# Side-chain swaps in a minibinder against an Fe2OG dioxygenase domain

A loop lysine, approached by two binder helices at once, is the most distinctive residue of this site on the Fe2OG dioxygenase domain-containing protein from Pseudomonadota. The design facing it is a helical minibinder of 65 residues. All structures and outcomes here are predictions from a structural model, unverified by experiment.

Target sequence: MQAEVSTNHSNPEGLSLTPEFISTDEEQKLINLVDSSDWLGDLRRRVQHYGWKYDYRSRSIQPSSYLGPLPEWADNLASRLVDHGLVSEKPDQVIVNEYIEGQGISKHVDCPGCFRGTIVTISLNETWSMIFRRRNEKYEMLLPRRSAACMNGSSRYDWTHEIPQRKTEGKQLRGRRISLTFRKVDIS

Starting binder: SKLELLVEIDRYFAELWDDIYDDAGNIDEKKFDELISLIEQLEGSDQEYYKQLRRDIIAEYNRYR

A model of the two together, with the target as the first chain:
């Protein structure tokens, strides 16, 4: 199953894709930057938290979870998301995920009470698919390297999203994917 | 080829995984058993990967049943 890039096609409402949001040179610089930082291994996959720490066990963010302002690379991307009209408010949290062959993330909806507005995932290095599900509906979308995928409306709140645990993507072996997920924290 | 086999295994696995829920949203125990059986048949080809996959799938099953 293949996904189209457009907010007006037959994909989950509010799901859109901006290909080549990151240039080739910028992609390599970002990979180098995140690889020079400390990875956390609390999950099977490696992660980095910026701005606010997300508690995967409680699926929540608390006021004490604040980590400080985003690093320059993340702050610049967050500003670019605003400038390109992809988000209405500048994100203040970034999660970096590493995925290697066989890894994934179980189906979920990002905490509705934790984050507001559009959630954006930027893909680096590899193109992997993401699956969206609602009841017995299924929509599979490729997330090309250097793209920004935006989830708002129904795609953000009604559909679950997941990355299946597989060794292959289409007719190729899966390589290493890095994602940069930008969110705006909404603590009440 | 080995790659073609892996593609077909992943495709078959995905089909089973997509179908583990019946029309009412309950777990189809027979399809779940088929999924586990497939993983067990594949363990010899990549023991570390498939043992971990089995653990993850059982954890997912327990979370959503």
């Amino acid at each position: 199953m293949q996904a189209e890039v457009s907010t007006n096609h037959s994909n989950p409402e509010g799901l859109s894709l901006t290909p080549e949001f990151i240039s080739t040179d910028e992609e390599q610089k970002l990979i180098n930057l995140v690889d020079s930082s400390d990875w956390l291994g609390d999950l099977r996959r490696r992660v980095q938290h910026y701005g606010w720490k997300y508690d995967y066990r409680s699926r929540s963010i608390q006021p004490s979870s604040y980590l400080g302002p985003l690093p320059e690379w993340a702050d610049n991307l967050a500003s670019r998301l605003v400038d390109h009209g992809l988000v209405s408010e500048k994100p203040d949290q970034v999660i970096v995920n590493e995925y290697i062959e066989g890894q994934g993330i179980s189906k979920h909806v990002d905490c509705p009470g934790c984050f507001r507005g559009t959630i954006v995932t930027i893909s680096l290095n590899e193109t992997w698919s993401m699956i969206f599900r609602r009841r017995n509906e299924k929509y599979e979308m490729l997330l090309p390297r250097r793209s920004a995928a935006c989830m708002n409306g129904s795609s953000r709140y009604d559909w679950t999203h997941e990355i299946p645990q597989r060794k292959t993507e289409g007719k190729q072996l899966r390589g290493r994917r890095i994602s940069l997920t930008f969110r705006k924290v909404d603590i009440s | 080829s080995k790659l073609e086999l892996l593609v077909e295994i992943d495709r078959y696995f995905a089909e089973l995984w997509d179908d583990i829920y019946d029309d009412a949203g309950n777990i189809d125990e027979k399809k779940f058993d088929e999924l586990i059986s497939l993983i067990e048949q594949l363990e010899g080809s990549d023991q570390e990967y498939y043992k971990q996959l089995r653990r993850d799938i059982i954890a997912e099953y327990n979370r959503y049943r």

That lysine, Lys167, lies in a target loop that includes Gln165 through Leu173 and meets binder helices 1 and 3. Each variant is built on the parent, meaning the best design so far, and compared with it. All swaps are in the binder.

## 1. p.Leu6Asn

Leu6, on helix 1, grazes target Lys167, Thr168 and Leu173. The p.Leu6Asn variant is predicted to lose much of its affinity and is dropped. It has no reliable pose, perhaps because a short, neutral amide gives up nonpolar contact and offers nothing in return.

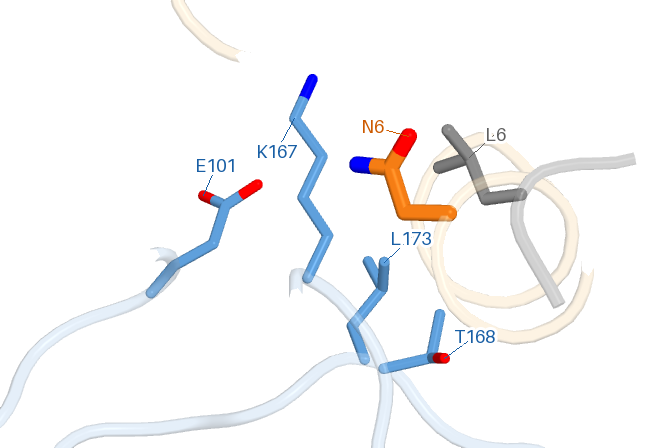
The p.Leu6Asn swap is overlaid on the parent's pose, with the old side chain gray, the new one orange, and target Glu101, Lys167, Thr168 and Leu173 blue. Each close-up shows one of several predicted models, with close polar atoms joined by dashes; some don't hold up in repeat predictions, and the text doesn't count them.

## 2. p.Leu16Lys/p.Ser45Thr

Neither Leu16 on helix 1 nor Ser45 on helix 3 makes lasting contact with the target. Computationally, this variant binds comparably to the parent, which is retained. The new side chains also stay clear of the target, which probably explains the tolerance.

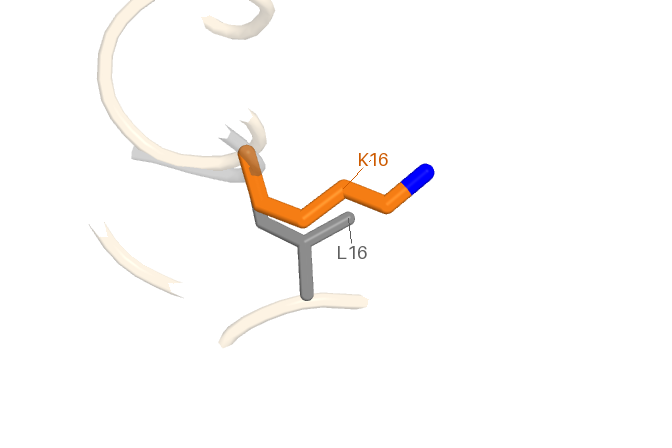
The p.Leu16Lys swap is shown, with no target residue close enough to draw.

## 3. p.Leu6Glu

Glutamate now replaces Leu6 at the fringe of target Lys167, Thr168 and Leu173. The predicted effect on binding is negligible, and the swap is not kept. Glu6 rests against target Lys167 and forms a salt bridge with it, while binder Glu60 trades a hydrogen bond to target Ser106 for a salt bridge to Lys107. Charge pairing may repay the loss of leucine in a way that asparagine cannot.

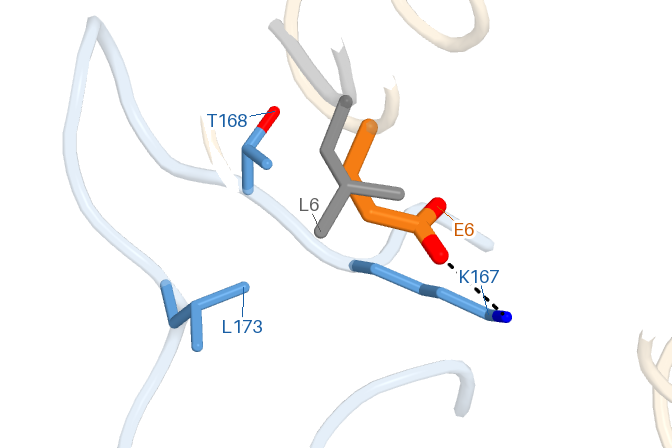
The p.Leu6Glu swap appears with target Lys167, Thr168 and Leu173.

## 4. p.Asp46Leu/p.Tyr50Phe

On helix 3, Asp46 forms a salt bridge with target Lys167, which Tyr50 just brushes. If both swaps are applied, binding is expected to fall sharply, so the parent stands. The model cannot place this variant reliably. Loss of the salt bridge is a plausible cause, although neither swap is tested alone.

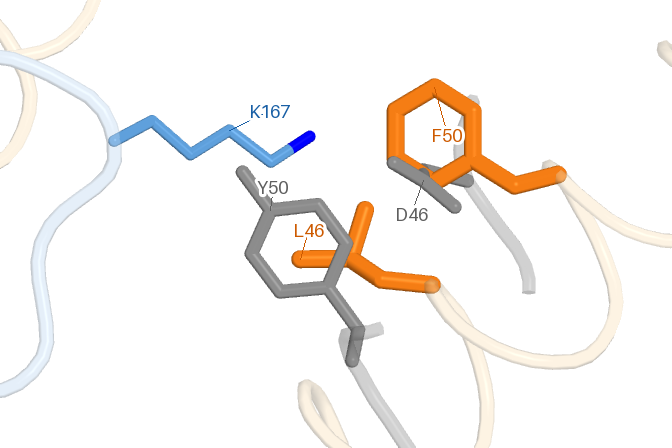
The p.Asp46Leu/p.Tyr50Phe swaps are overlaid on the parent's pose beside target Lys167.

## 5. p.Gln52Asn

Gln52, on helix 3, lies against target Arg44. The p.Gln52Asn variant gains predicted affinity and becomes the parent. Asn52 keeps that contact, binder Arg55 now sits near target Arg44, and binder Glu60 leaves target Ser106 to lean on Lys107. The shorter amide may fit better, but these contacts do not clearly explain the gain.

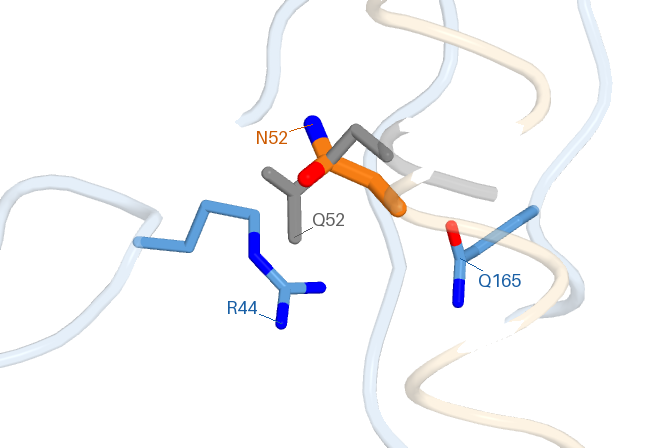
The p.Gln52Asn swap appears with target Arg44 and Gln165.

## 6. p.Arg11Met/p.Leu53Phe

Arg11 on helix 1 has no consistent target partner, whereas Leu53 on helix 3 sits against target Gln165. In the model, this variant binds far less favorably than the parent and is discarded. Met11 remains out of contact, and Phe53 only skims Gln165. The rigid ring may fit poorly where leucine nestles, though the swap at position 11 could also contribute.

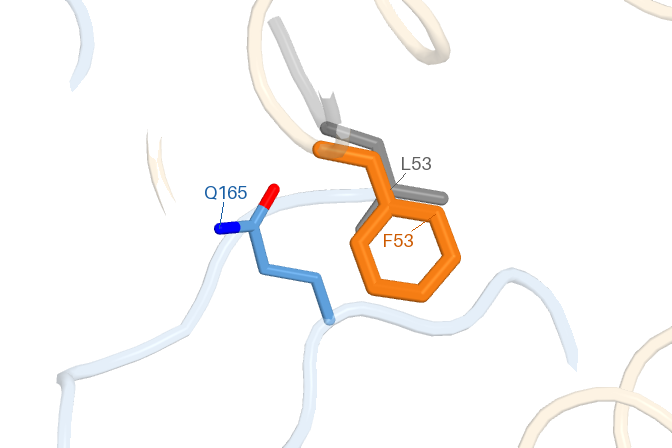
The p.Leu53Phe swap appears with target Gln165.

## 7. p.Tyr49Phe

Tyr49, on helix 3, rests on target Gly102 and Lys167 and hydrogen-bonds to the backbone of Gln165. The prediction for phenylalanine is essentially unchanged binding, and the parent keeps tyrosine. Phe49 preserves the ring contacts without the hydrogen bond, and binder Tyr21 picks up target Lys107. The ring therefore seems to matter more than its hydroxyl.

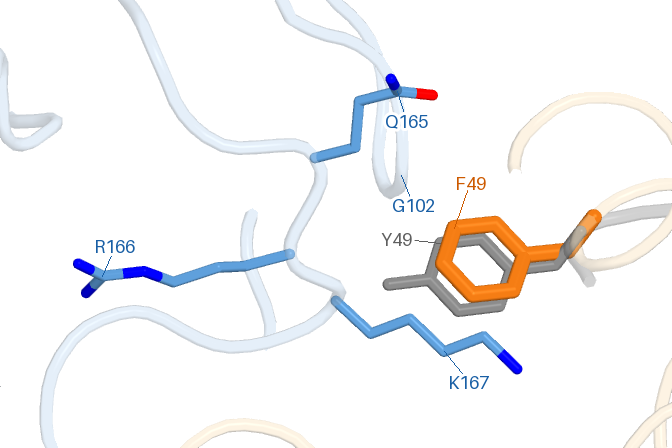
The p.Tyr49Phe swap appears with target Gly102, Gln165, Arg166 and Lys167.

## 8. p.Asp10Asn/p.Arg55Leu

Asp10, on helix 1, lies against target Arg166 and hydrogen-bonds to the backbone of Lys167 and Thr168 and to the Thr168 side chain. Binder Arg55, on helix 3, is close to the similarly charged target Arg44. With both swaps applied, computed binding drops steeply, and neither is kept. No dependable pose emerges. A carboxylate is well suited to accepting hydrogen bonds from backbone amides, so its loss is the likelier cause, although the pair cannot be separated.

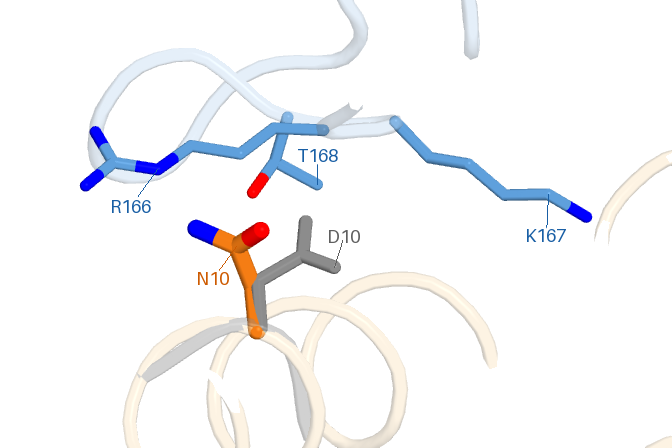
The p.Asp10Asn swap appears with target Arg166, Lys167 and Thr168.

## 9. p.Ala14Ser/p.Glu15Lys

Ala14 and Glu15, both on helix 1, make no persistent contact with the target. The variant gains modelled affinity and takes over as parent. The Ser14 hydroxyl forms a hydrogen bond with target Arg166, while Lys15 finds no steady partner. The added bond to the loop may explain the gain, but the charge reversal could share the credit.

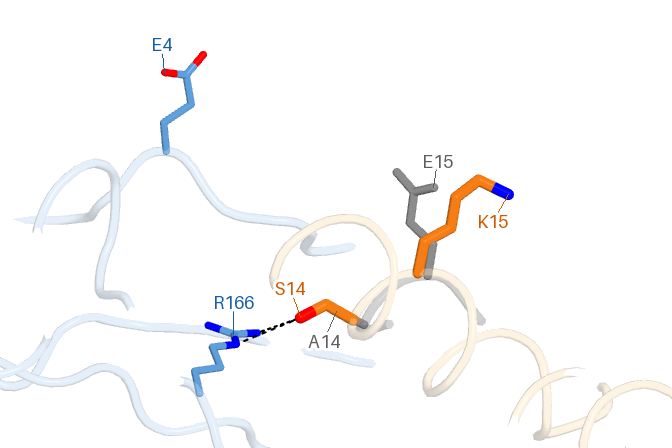
The p.Ala14Ser/p.Glu15Lys swaps appear with target Glu4 and Arg166.

## 10. p.Tyr49Asn

In this parent, Tyr49 contacts target Gly102, Gln165 and Lys167 and still bonds to the Gln165 backbone. Computationally, the binder carrying asparagine compares very unfavorably with the parent and is set aside. Its placement is uncertain. Given that phenylalanine is tolerated, a small polar group probably cannot cover the surface that the ring occupies.

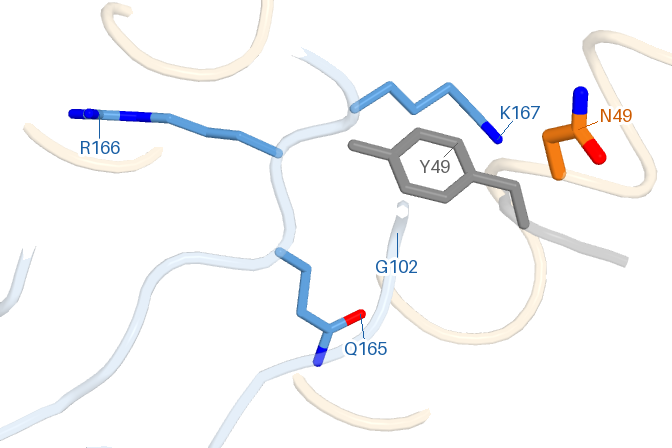
The p.Tyr49Asn swap appears with target Gly102, Gln165, Arg166 and Lys167.

## 11. p.Asp10Gln/p.Arg11Gln

Asp10 holds the target loop from Arg166 to Thr168, and binder Arg11 now lightly touches target Lys171. The prediction is greatly reduced binding, so the parent remains. The variant lacks a trustworthy pose. This again suggests that a neutral amide cannot stand in for Asp10, although the earlier variant that removes Arg11 also fares badly.

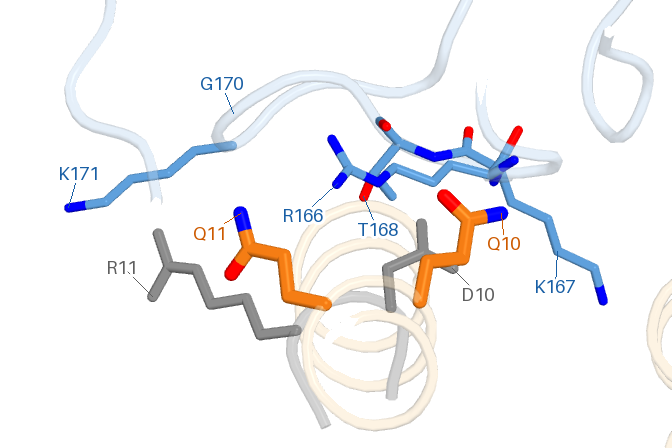
The p.Asp10Gln/p.Arg11Gln swaps are overlaid on the parent's pose near target Arg166, Lys167, Thr168 and Lys171.

## 12. p.Tyr49Trp

Tryptophan replaces Tyr49 against target Gly102, Gln165 and Lys167. If this swap is made, binding is expected to go far down, and tyrosine stays. Trp49 nevertheless lies against target Gly102, Arg166 and Lys167 and keeps the Gln165 backbone bond, while binder Trp17 gains a hydrogen bond to target Glu162. These contacts do not explain the loss, though the larger ring may strain the fit.

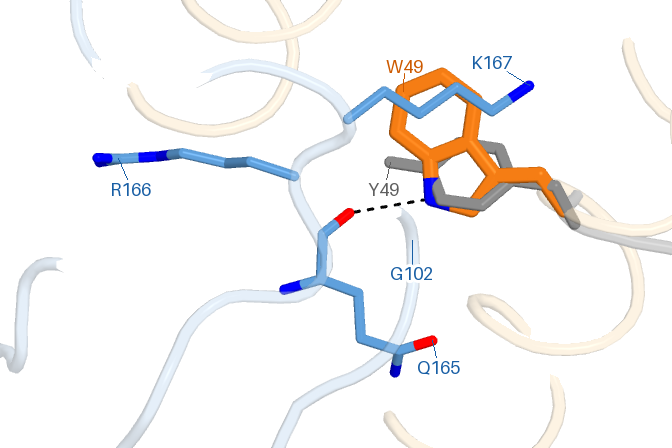
The p.Tyr49Trp swap appears with target Gly102, Gln165, Arg166 and Lys167.

## 13. p.Leu3Met/p.Ser14Pro

Leu3, near the start of helix 1, leans on target Gln172 and Leu173, and binder Ser14 bonds to target Arg166. The variant suffers a large loss of predicted affinity and is rejected. The model finds no convincing placement. Proline removes the hydroxyl and tends to break helices, making it the stronger suspect, but methionine is not cleared.

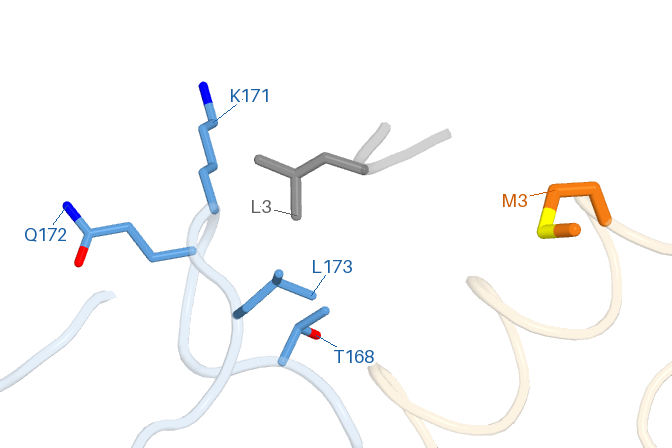
The p.Leu3Met swap is overlaid on the parent's pose near target Thr168, Lys171, Gln172 and Leu173.

## 14. p.Ser37Ala/p.Arg55Glu

Ser37 on helix 2 has no stable target contact, while Arg55 puts a positive charge near target Arg44. In the model, this variant binds far more favorably than the parent and replaces it. Neither new residue touches the target steadily, but the pose shifts. Binder Asp46 and Tyr50 close in on target Lys167, binder Tyr49 moves its hydrogen bond from the backbone of target Gln165 to that of Gly102, and binder Asn52 leaves Arg44. Relief of charge repulsion plausibly allows this reseating, although p.Ser37Ala may also help by stabilizing its helix.

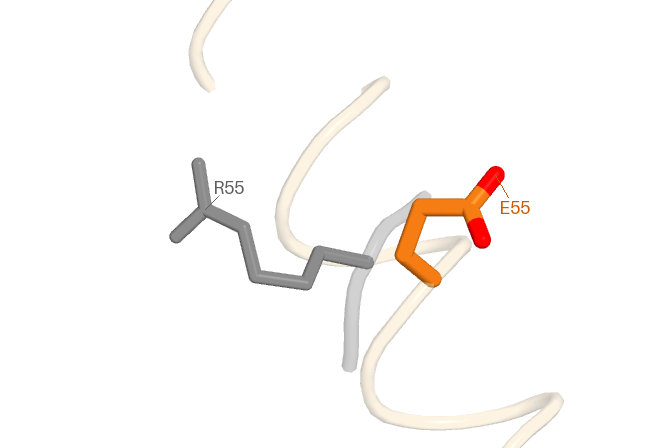
The p.Arg55Glu swap is shown with the earlier binder overlaid on the variant's pose and no target residue close enough to draw.

## 15. p.Leu3Asn/p.Tyr49Thr

Leu3 now lies along target Lys171, Gln172 and Leu173, while binder Tyr49 sits against target Gly102 and Lys167 and bonds to the Gly102 backbone. The prediction is much weaker binding, and the parent is kept. No reliable pose is found. Both swaps replace bulky contact surfaces with small polar groups, so either or both could be responsible.

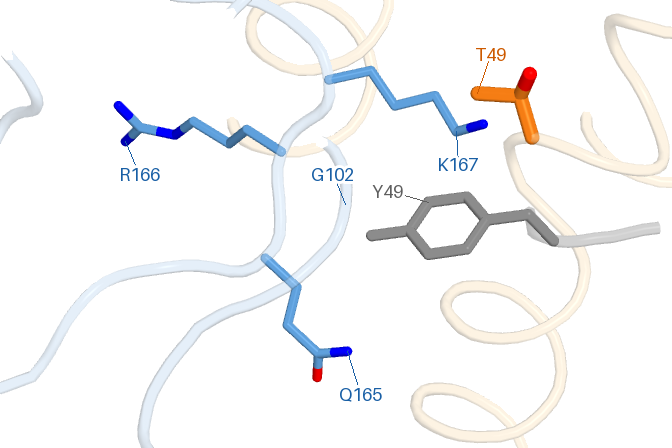
The p.Tyr49Thr swap is overlaid on the parent's pose near target Gly102, Gln165, Arg166 and Lys167.

## The final design and what the target favors

The best design overall is variant 14, which carries p.Ala14Ser/p.Glu15Lys/p.Ser37Ala/p.Gln52Asn/p.Arg55Glu. It is predicted to bind far better than the starting binder, and its interface is modelled with confidence.

Final binder: SKLELLVEIDRYFSKLWDDIYDDAGNIDEKKFDELIALIEQLEGSDQEYYKNLREDIIAEYNRYR

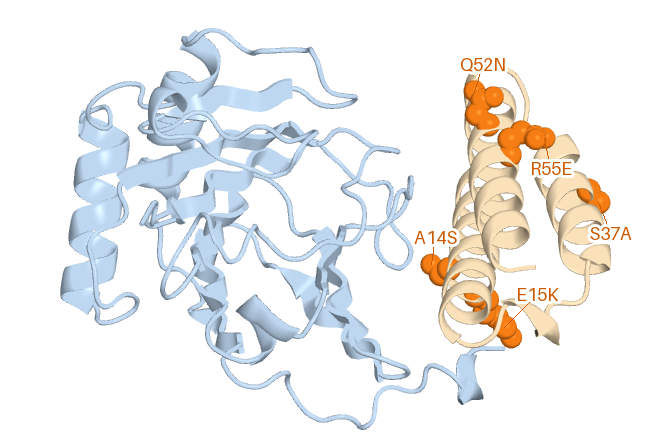
The final complex is shown with the target pale blue, the binder pale orange, and side chains that differ from the start as orange spheres.

The predictions favor a binder that meets this basic site with acidic side chains. Binder Asp10 grips the target loop at Lys167 and Thr168, Asp46 pairs with target Lys167, and Asp18, never varied here, pairs with Arg133 and Lys138 on the target's strands. The favored design also has serine at position 14 bonding to target Arg166, asparagine at 52, and glutamate in place of arginine at 55, though only the asparagine is tested alone.

Around these charges, the predictions favor closely fitted nonpolar groups. Binder Leu3 and Val7 cover the far end of the target loop, Leu53 meets target Gln165, and Tyr49 and Tyr50 lie against target Lys167. Position 49 has the clearest preference, accepting tyrosine or phenylalanine but neither asparagine nor tryptophan. Asparagine at position 6 is also disfavored. With less certainty, the paired swaps argue against neutralizing Asp10 or Asp46, enlarging Leu53, putting proline in helix 1, or leaving a positive charge beside target Arg44.